The target was a putative MarR family transcriptional regulator from Bifidobacterium.

Target sequence: MDVKEVIDRSYDVWFGMNHFYEEWAKSHGMTDNTLMIFYVISSIGPDVTPRMIIDKLHLPKQTVTSTLNVMEGKGYITRETSPHSGREKVIRLTDYGQGISDSVLAQLYEMESGAYSQLSPEERDEFTRINQKLLDLLHLD

Starting antibody Fv, with heavy and light chains each numbered sequentially: VH: QITLKESGPTLVKPTQTLTLTCTVSGFSLTLFDIHWIRQPPGKALEWLGVIFLSGRTYYNAAFMSRLTITKDNSKNQVVLTMNNMDPVDTATYYCARILGLLLPFDYWGQGTLVTVSS VL: DIQMTQSPSSLSASVGDRVTITCKASQDINDFLAWYQQKPGKAPKLLIYDADTRYTGVPDRFSGSGYGTDFTFTISSLQPEDIATYFCQQYFNGKFTFGQGTKLEIK

In silico complex, binder last:
């Protein structure tokens, strides 16, 4: 398979993946951005700033800000003054938000595990290796 | 087939503790949250609380001082305990599962009528 | 708490009629509103969520609309099996509240 064909097929897979996750998040009562923010807070929290979320997700500041506003309005998060920045607040899950986060991330893991477990061990190893190698190659220039 | 079924006493005396058990089938309590809702005769439904798949709970502030929800994932059971019952607590009690997080309830138990009287 | 005011409290209509029920929230709940059907002695069944999205398997004669505080539930052509009580629920925040219901009867 030549380089041009690999690139074209990779876009098709990427578009399909994006659409799948958008629909999956919607079927769970949230946007994919909200889902990913729950994921980031779980991964690096509990004291996460909006800047840390932007840096991890590589999303526009305005997108993260608007998503956090919706999450706060729904009672999932609160914003508290950061000890390191008088202007940038720390994001914390409420008790309700923590319950929602735990539930959706467990369901996400179950869905993804259902798919990944159908790959052979060799396919899973190659998938992670090749994707990481490509990411590293893209960063060289 | 997804089912939820409430079981427990149908008559409780004032000041006593109510214990109801929700037995689920067709899905795992490790993957779904369970809510308790009640309906007094002729009145609107009242949400009581949730036990999340993690075991964390969140209760309606109006009931939180007398309400405890627990679960046993291996037995497919969720247990509601409500202390200090009063005649105004007479209602049909339901357990329910949400459609997905942040969505409303897609599966309900049949409900059990609990009467609180001397 | 967010209060849900539903009207009318009861309604009588003929088979084939268009039926409309309304629900008003005491504050803006965006589109986080569901509609349920409840038959006597039975548990509620979900019909509509996110104000206008039909739940799986719900006939297309059932519909919903609205945003913010004012919501409408419609049965486009009433069927005999639609005799029930209908009520709304808000899920904007973690403290769910319900309308008192509209009892629907067929003439």
């Amino acid at each position: 398979m030549d380089v041009k064909e690999v690139i074209d097929r990779s876009y098709d897979v990427w578009f399909g993946m994006n659409h799948f996750y958008e629909e999956w998040a919607k079927s769970h009562g949230m946007t994919d951005n909200t889902l990913m923010i729950f994921y980031v807070i779980s991964s690096i929290g509990p004291d996460v700033t909006p800047r840390m979320i932007i840096d991890k997700l590589h999303l526009p500041k305005q997108t993260v800000t608007s998503t956090l506003n919706v999450m706060e309005g729904k009672g999932y998060i609160t914003r508290e003054t950061s000890p390191h920045s008088g202007r940038e607040k720390v994001i914390r899950l409420t008790d309700y938000g923590q319950g929602i986060s735990d539930s959706v991330l467990a369901q996400l893991y179950e869905m993804e595990s259902g798919a990944y477990s159908q790959l052979s061990p060799e396919e899973r190893d190659e998938f992670t290796r090749i994707n990481q190698k490509l990411l590293d190659l893209l960063h060289l220039d | 087939q997804i089912t939820l079924k409430e079981s427990g006493p149908t008559l409780v005396k004032p000041t006593q503790t109510l214990t109801l058990t929700c037995t689920v089938s067709g899905f795992s309590l490790t993957l779904f949250d369970i809510h308790w809702i009640r309906q007094p005769p002729g009145k609107a439904l009242e949400w009581l609380g949730v036990i999340f798949l993690s075991g964390r709970t969140y209760y309606n502030a109006a009931f939180m001082s007398r309400l405890t929800i627990t679960k046993d994932n291996s037995k497919n059971q969720v247990v509601l305990t409500m202390n200090n019952m009063d005649p105004v607590d007479t209602a049909t009690y339901y357990c329910a599962r949400i459609l997905g997080l942040l969505l409303p309830f897609d599966y309900w138990g049949q409900g059990t009528l609990v009467t609180v009287s001397s | 708490d967010i209060q849900m005011t539903q009207s009318p409290s009861s309604l009588s209509a003929s088979v084939g009629d268009r039926v409309t029920i309304t629900c008003k929230a005491s504050q803006d709940i965006n589109d986080f509103l569901a509609w349920y059907q409840q038959k006597p002695g039975k548990a509620p069944k979900l019909l509509i969520y996110d104000a206008d999205t039909r739940y799986t398997g719900v006939p297309d004669r059932f519909s919903g609309s609205g945003y913010g505080t004012d919501f409408t539930f419609t049965i486009s052509s009433l069927q005999p099996e639609d005799i029930a009580t209908y009520f709304c629920q808000q899920y904007f925040n973690g403290k769910f509240t319900f309308g008192q219901g509209t009892k629907l009867e067929i003439k």

All structures and outcomes were computed by structure prediction, and none was measured in an assay.

Following heavy R56→P / light F92→G, the complex showed severely impaired predicted binding. In the starting design, heavy R56 in CDR-H2 lay against target Q98, and light F92 in CDR-L3 covered target G73. The variant could not be placed reliably on the target. Both replacements removed a large contacting side chain, and both may have disturbed their loops, since proline restricts the backbone and glycine frees it. The starting design remained the template.

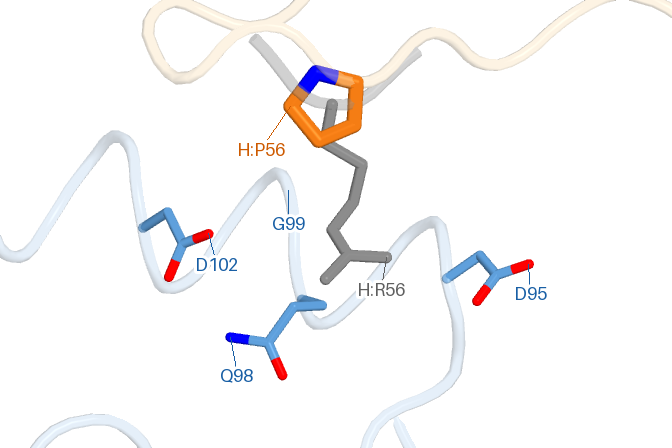
Heavy R56→P near target D95, Q98, G99 and D102, with the old side chain in gray, the new one in orange and target residues in blue. These views use one predicted model apiece and draw its polar contacts as dashes; some don't hold up in repeat predictions, and the text doesn't count them.

Benchmarked against the template, the heavy R56→K variant ranked lower for predicted binding and was dropped. Its position on the target was uncertain, so the fate of the contact with target Q98 was unknown. Because lysine preserved the positive charge, the result suggested that this site also depended on the reach of arginine or on its flat, hydrogen-bonding guanidinium group.

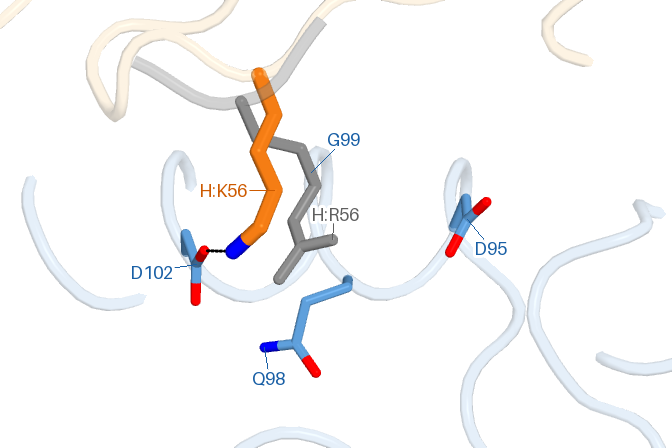
Heavy R56→K beside target D95, Q98, G99 and D102.

The heavy D33→H / light N93→R variant was predicted to bind far less strongly and was discarded. Heavy D33 in CDR-H1 had formed a hydrogen bond with target S103, whereas light N93 in CDR-L3 had only grazed target K74 and Y96. No dependable binding geometry emerged. Exchanging a small carboxylate for an imidazole ring may have broken the hydrogen bond, but the two replacements were not tested separately.

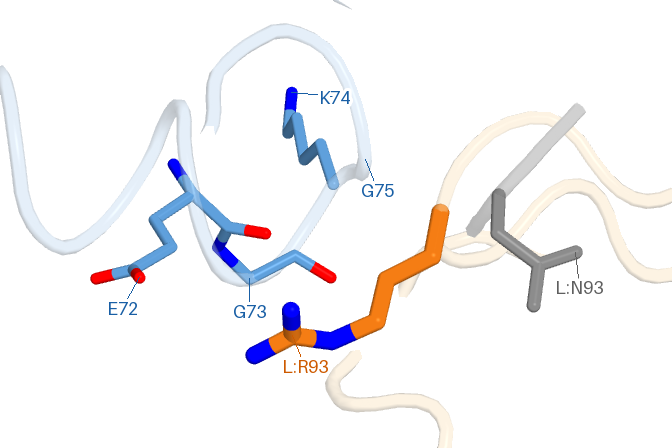
Light N93→R near target E72, G73, K74 and G75, with the variant laid onto the template's pose.

Grafting heavy L31→F / heavy D33→N / heavy L53→F onto the template loosened its modelled grip on the target. All three original residues met one helical stretch: heavy L31 made a backbone hydrogen bond to target Q107 and touched target E110, heavy D33 bonded to target S103, and heavy L53 rested on target S103 and A106. The new contacts could not be assigned with confidence. Crowding by two aromatic rings and loss of the aspartate charge were both plausible causes, and none of the replacements was kept.

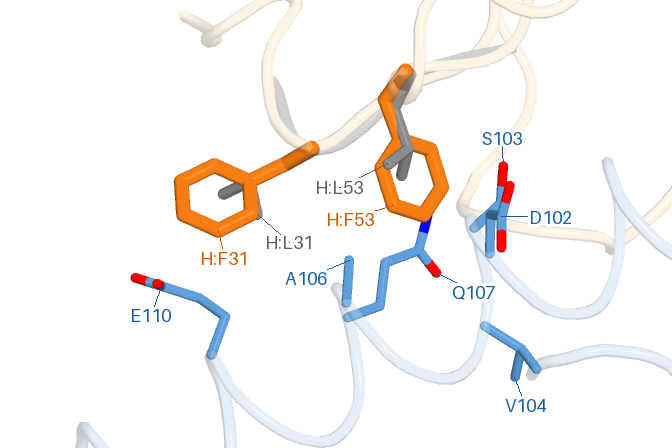
Heavy L53→F and heavy L31→F, laid onto the template's pose, near target S103, A106, Q107 and E110.

Weaker binding to the target was computed for heavy L101→W. The leucine, in CDR-H3, had sat against target S103 and V104, while the tryptophan variant yielded no trustworthy arrangement. The two-ring indole may have been too large or awkwardly shaped for this site. The template was unchanged.

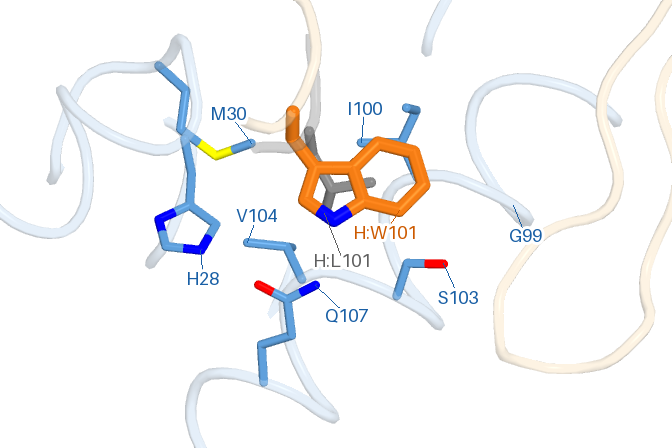
Heavy L101→W among target H28, M30, I100, S103, V104 and Q107.

Following heavy L101→F / light N93→R / light G94→P, the complex showed improved predicted binding, and this variant became the template. Heavy F101 retained the contacts with target S103 and V104 and also reached target H28 and Q107. In CDR-L3, two marginal contacts became substantial, with light R93 lying along target K74 and light P94 against target Y96. Proline rings often pair well with aromatic faces, and this one may also have stiffened the loop, although no single replacement could be credited. The presence of light R93 here made heavy D33→H the likelier cause of the earlier loss in that pair.

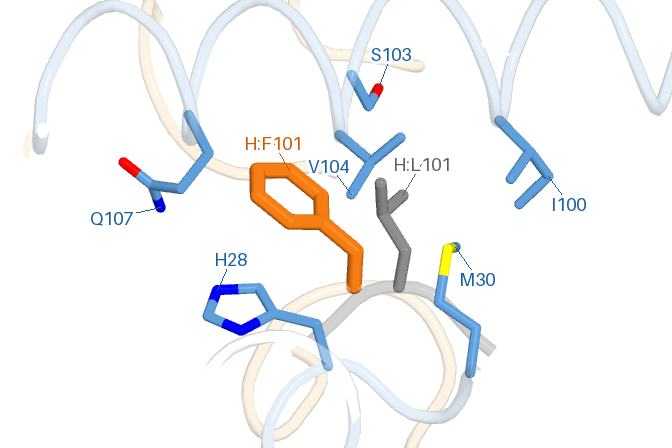
Heavy L101→F among target H28, M30, I100, S103, V104 and Q107.

Benchmarked against the new template, the heavy L53→V variant ranked higher for predicted binding and was carried forward. The shorter CDR-H2 side chain gave up target A106 but stayed against target S103. Elsewhere, heavy S54 gained a hydrogen bond to target D102, heavy L31 settled against target Q107, and heavy F101 reached target W24. A compact residue here apparently let the surrounding loops seat more closely on the target.

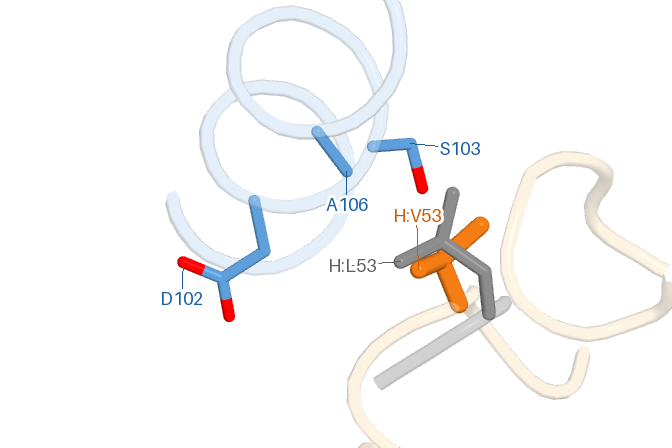
Heavy L53→V beside target D102, S103 and A106.

The heavy F101→A / heavy L102→I variant was predicted to bind more strongly, and both replacements entered the template. Heavy F101 had touched target W24, H28, M30, S103, V104 and Q107, of which alanine kept only V104. Heavy I102 remained against target G29 and I100 but lacked the leucine's contacts with target M30 and Y76. Both positions lost their main-chain hydrogen bonds with target H28. Heavy L103 picked up target S27, while heavy L31 no longer leaned on target Q107. These changes, mostly losses, did not explain the improvement.

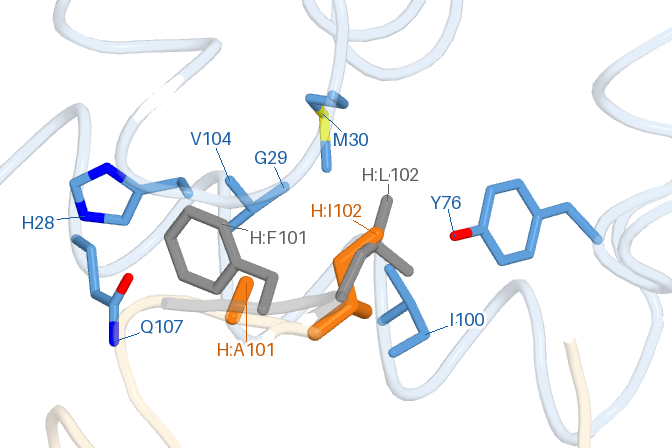
Heavy F101→A / heavy L102→I with target H28, G29, M30, Y76, I100 and V104.

Grafting heavy T30→A / heavy G100→Y / heavy L103→F onto the template loosened its predicted grip, and the set was rejected. In CDR-H3, heavy Y100 pressed against target S27 and H28, which the glycine had only skimmed. However, heavy L103 had covered target S27, H28 and G29, and its phenylalanine replacement merely brushed target S27. Heavy A30 lacked the threonine's faint contact with target A106. Light F96 gained contact with target Y96, and light F92 lost a backbone hydrogen bond to target K74. The two new rings may have competed for the same small patch.

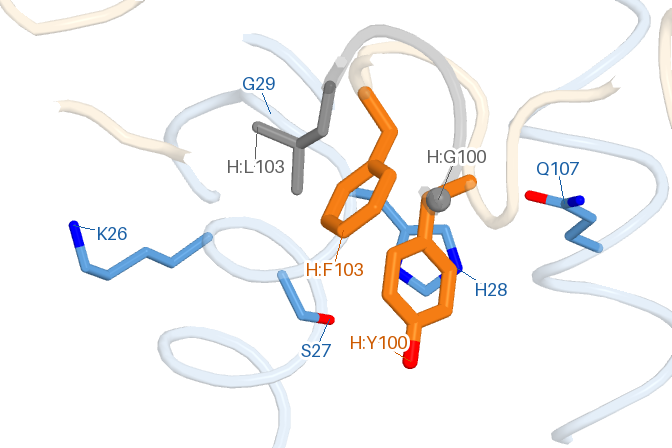
Heavy L103→F and heavy G100→Y near target K26, S27, H28, G29 and Q107.

Weaker binding was computed for heavy F52→Y / heavy Y58→L, and neither CDR-H2 replacement was retained. Heavy F52 had spanned target Y96, G99 and I100, whereas tyrosine touched only target G99. Heavy L58 still met target Y96, as light F96 now did, but heavy L103 left target S27 and light F92 lost its backbone hydrogen bond to target K74. The added hydroxyl may have displaced the ring from a largely nonpolar surface, although the smaller side chain at heavy position 58 could also have contributed.

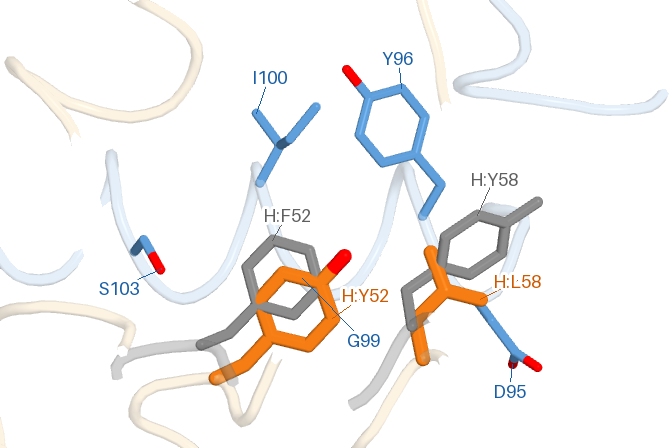
Heavy F52→Y / heavy Y58→L with target D95, Y96, G99, I100 and S103.

Following heavy L31→V / heavy S54→P / light F92→M, the complex showed greatly impaired predicted binding. Heavy V31 preserved the backbone hydrogen bond to target Q107 but no longer reached target E110. Heavy P54 stayed against target D102 without the serine's hydrogen bond, as expected of a residue with no donor. Light M92 kept target G73 but lost both the side-chain contact and the backbone bond to target K74. A new contact between heavy Y58 and target D95 apparently did not offset these scattered losses, and the template stood.

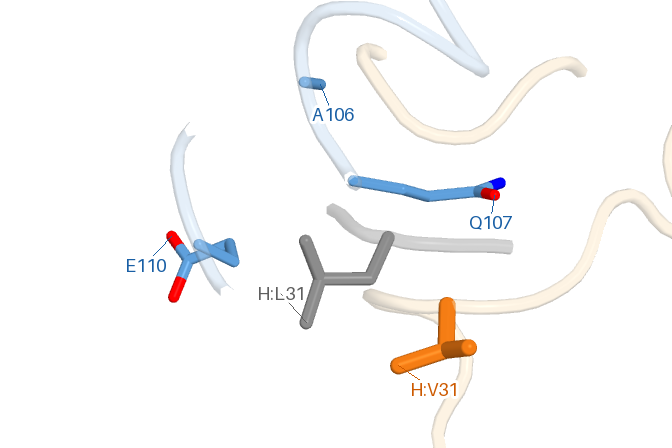
Heavy L31→V beside target A106, Q107 and E110.

Benchmarked against the template, the light F32→Y variant ranked about equally for predicted binding and was not adopted. Either ring at this CDR-L1 position lay against target K74. The hydroxyl made no new contact, which was consistent with the lack of an effect.

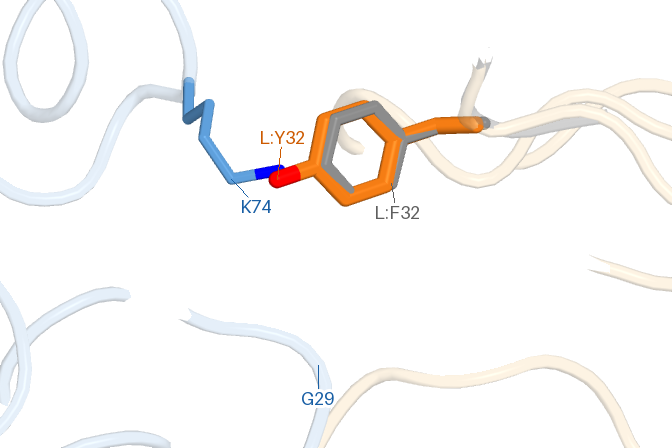
Light F32→Y with target G29 and K74.

The light D31→N / light F32→D variant was expected to bind more strongly and became the template. Light D32 formed a salt bridge with target K74 in place of the aromatic contact, whereas light position 31 had no persistent target contact before or after. Heavy I102 regained target M30 and light F96 met target Y96, although light F92 lost its backbone bond to target K74. Pairing the lysine's positive charge was the most plausible source of the gain, but an indirect contribution from light N31 could not be excluded.

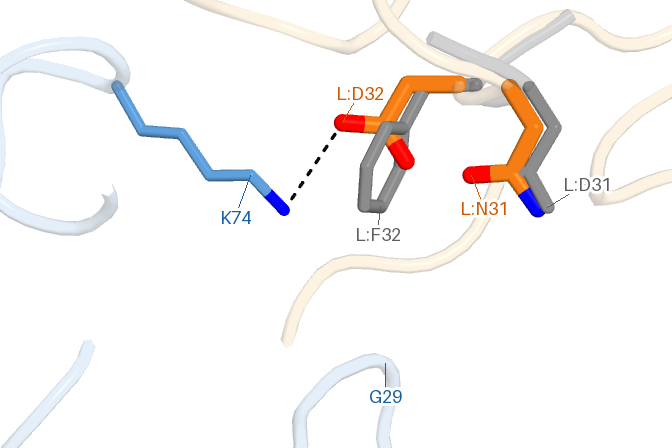
Light D31→N / light F32→D with target G29 and K74.

Grafting heavy L31→N onto the template loosened its computed grip, so leucine was retained. The leucine had rested on target A106 and E110. Asparagine traded those contacts for a hydrogen bond to target E110 and kept the backbone bond to target Q107. In addition, heavy V53 lost a backbone hydrogen bond to target S103, and heavy I102 lost a contact it had by then recovered with target Y76. A polar bond formed in competition with water was probably worth less here than the leucine's nonpolar coverage.

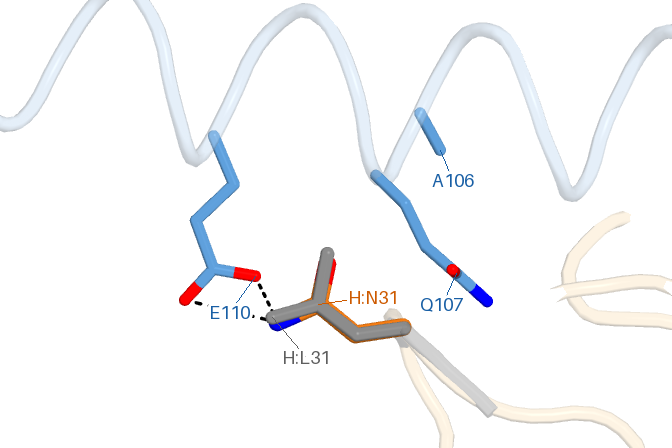
Heavy L31→N beside target A106, Q107 and E110.

Much weaker binding was computed for heavy T30→S / heavy A101→R, and the pair was discarded. Heavy S30 lost only a glancing contact with target A106. Heavy R101 abandoned the alanine's partner, target V104, for target H28 and G29, making a main-chain hydrogen bond with the histidine. Heavy I102 in turn lost target G29 and M30, and heavy V53 lost its backbone bond to target S103. A long, charged side chain probably suited the nonpolar site poorly and shifted CDR-H3, although it was not tested alone.

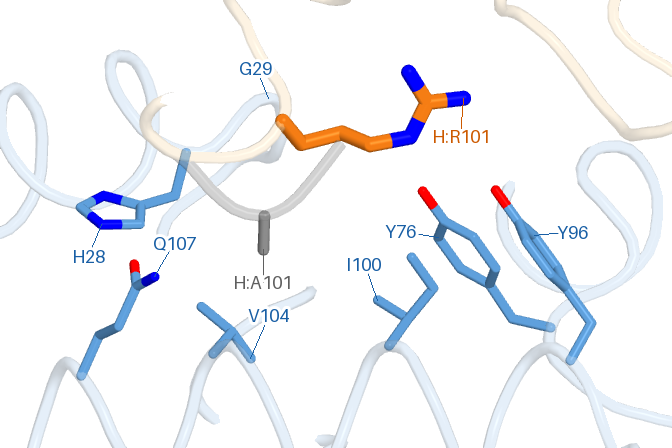
Heavy A101→R among target H28, G29, Y76, I100, V104 and Q107.

The best design overall carried heavy L53→V / L101→A / L102→I and light D31→N / F32→D / N93→R / G94→P. It ranked far above the starting design for predicted binding, and its interface was modelled with confidence.

Final design: VH: QITLKESGPTLVKPTQTLTLTCTVSGFSLTLFDIHWIRQPPGKALEWLGVIFVSGRTYYNAAFMSRLTITKDNSKNQVVLTMNNMDPVDTATYYCARILGAILPFDYWGQGTLVTVSS VL: DIQMTQSPSSLSASVGDRVTITCKASQDINNDLAWYQQKPGKAPKLLIYDADTRYTGVPDRFSGSGYGTDFTFTISSLQPEDIATYFCQQYFRPKFTFGQGTKLEIK

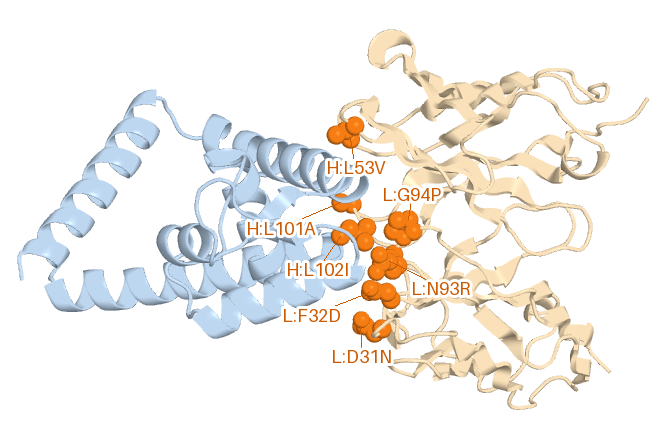
The whole final complex, with the target in pale blue, the binder in pale orange and side chains that differ from the start as orange spheres.

Overall, the predictions favored a closely fitted nonpolar center. Heavy F52 covered target Y96, G99 and I100, with heavy Y58, light P94 and light F96 also gathered around target Y96. Heavy I102 bridged target G29, M30, Y76 and I100, beside heavy L103 on target H28 and G29. Compact side chains suited heavy position 53 against target S103 and, together with heavy I102, heavy position 101 against target V104, whereas heavy position 31 did best with a leucine reaching target A106 and E110.

Around this center, the predictions favored matched polar partners: heavy D33 for target S103, heavy S54 for target D102, and salt bridges from heavy R56 to target D95 and from light D32 to target K74. Light F92 and R93 also flanked that lysine, with the arginine hydrogen-bonding to the backbone of target G73. Replacements disfavored on their own were lysine at heavy position 56, tryptophan at heavy position 101 and asparagine at heavy position 31. Evidence from combined replacements, and therefore less certain, also argued against prolines in CDR-H2, arginine at heavy position 101, added rings at heavy positions 31, 53, 100 and 103, and removal of heavy D33, heavy F52 or light F92.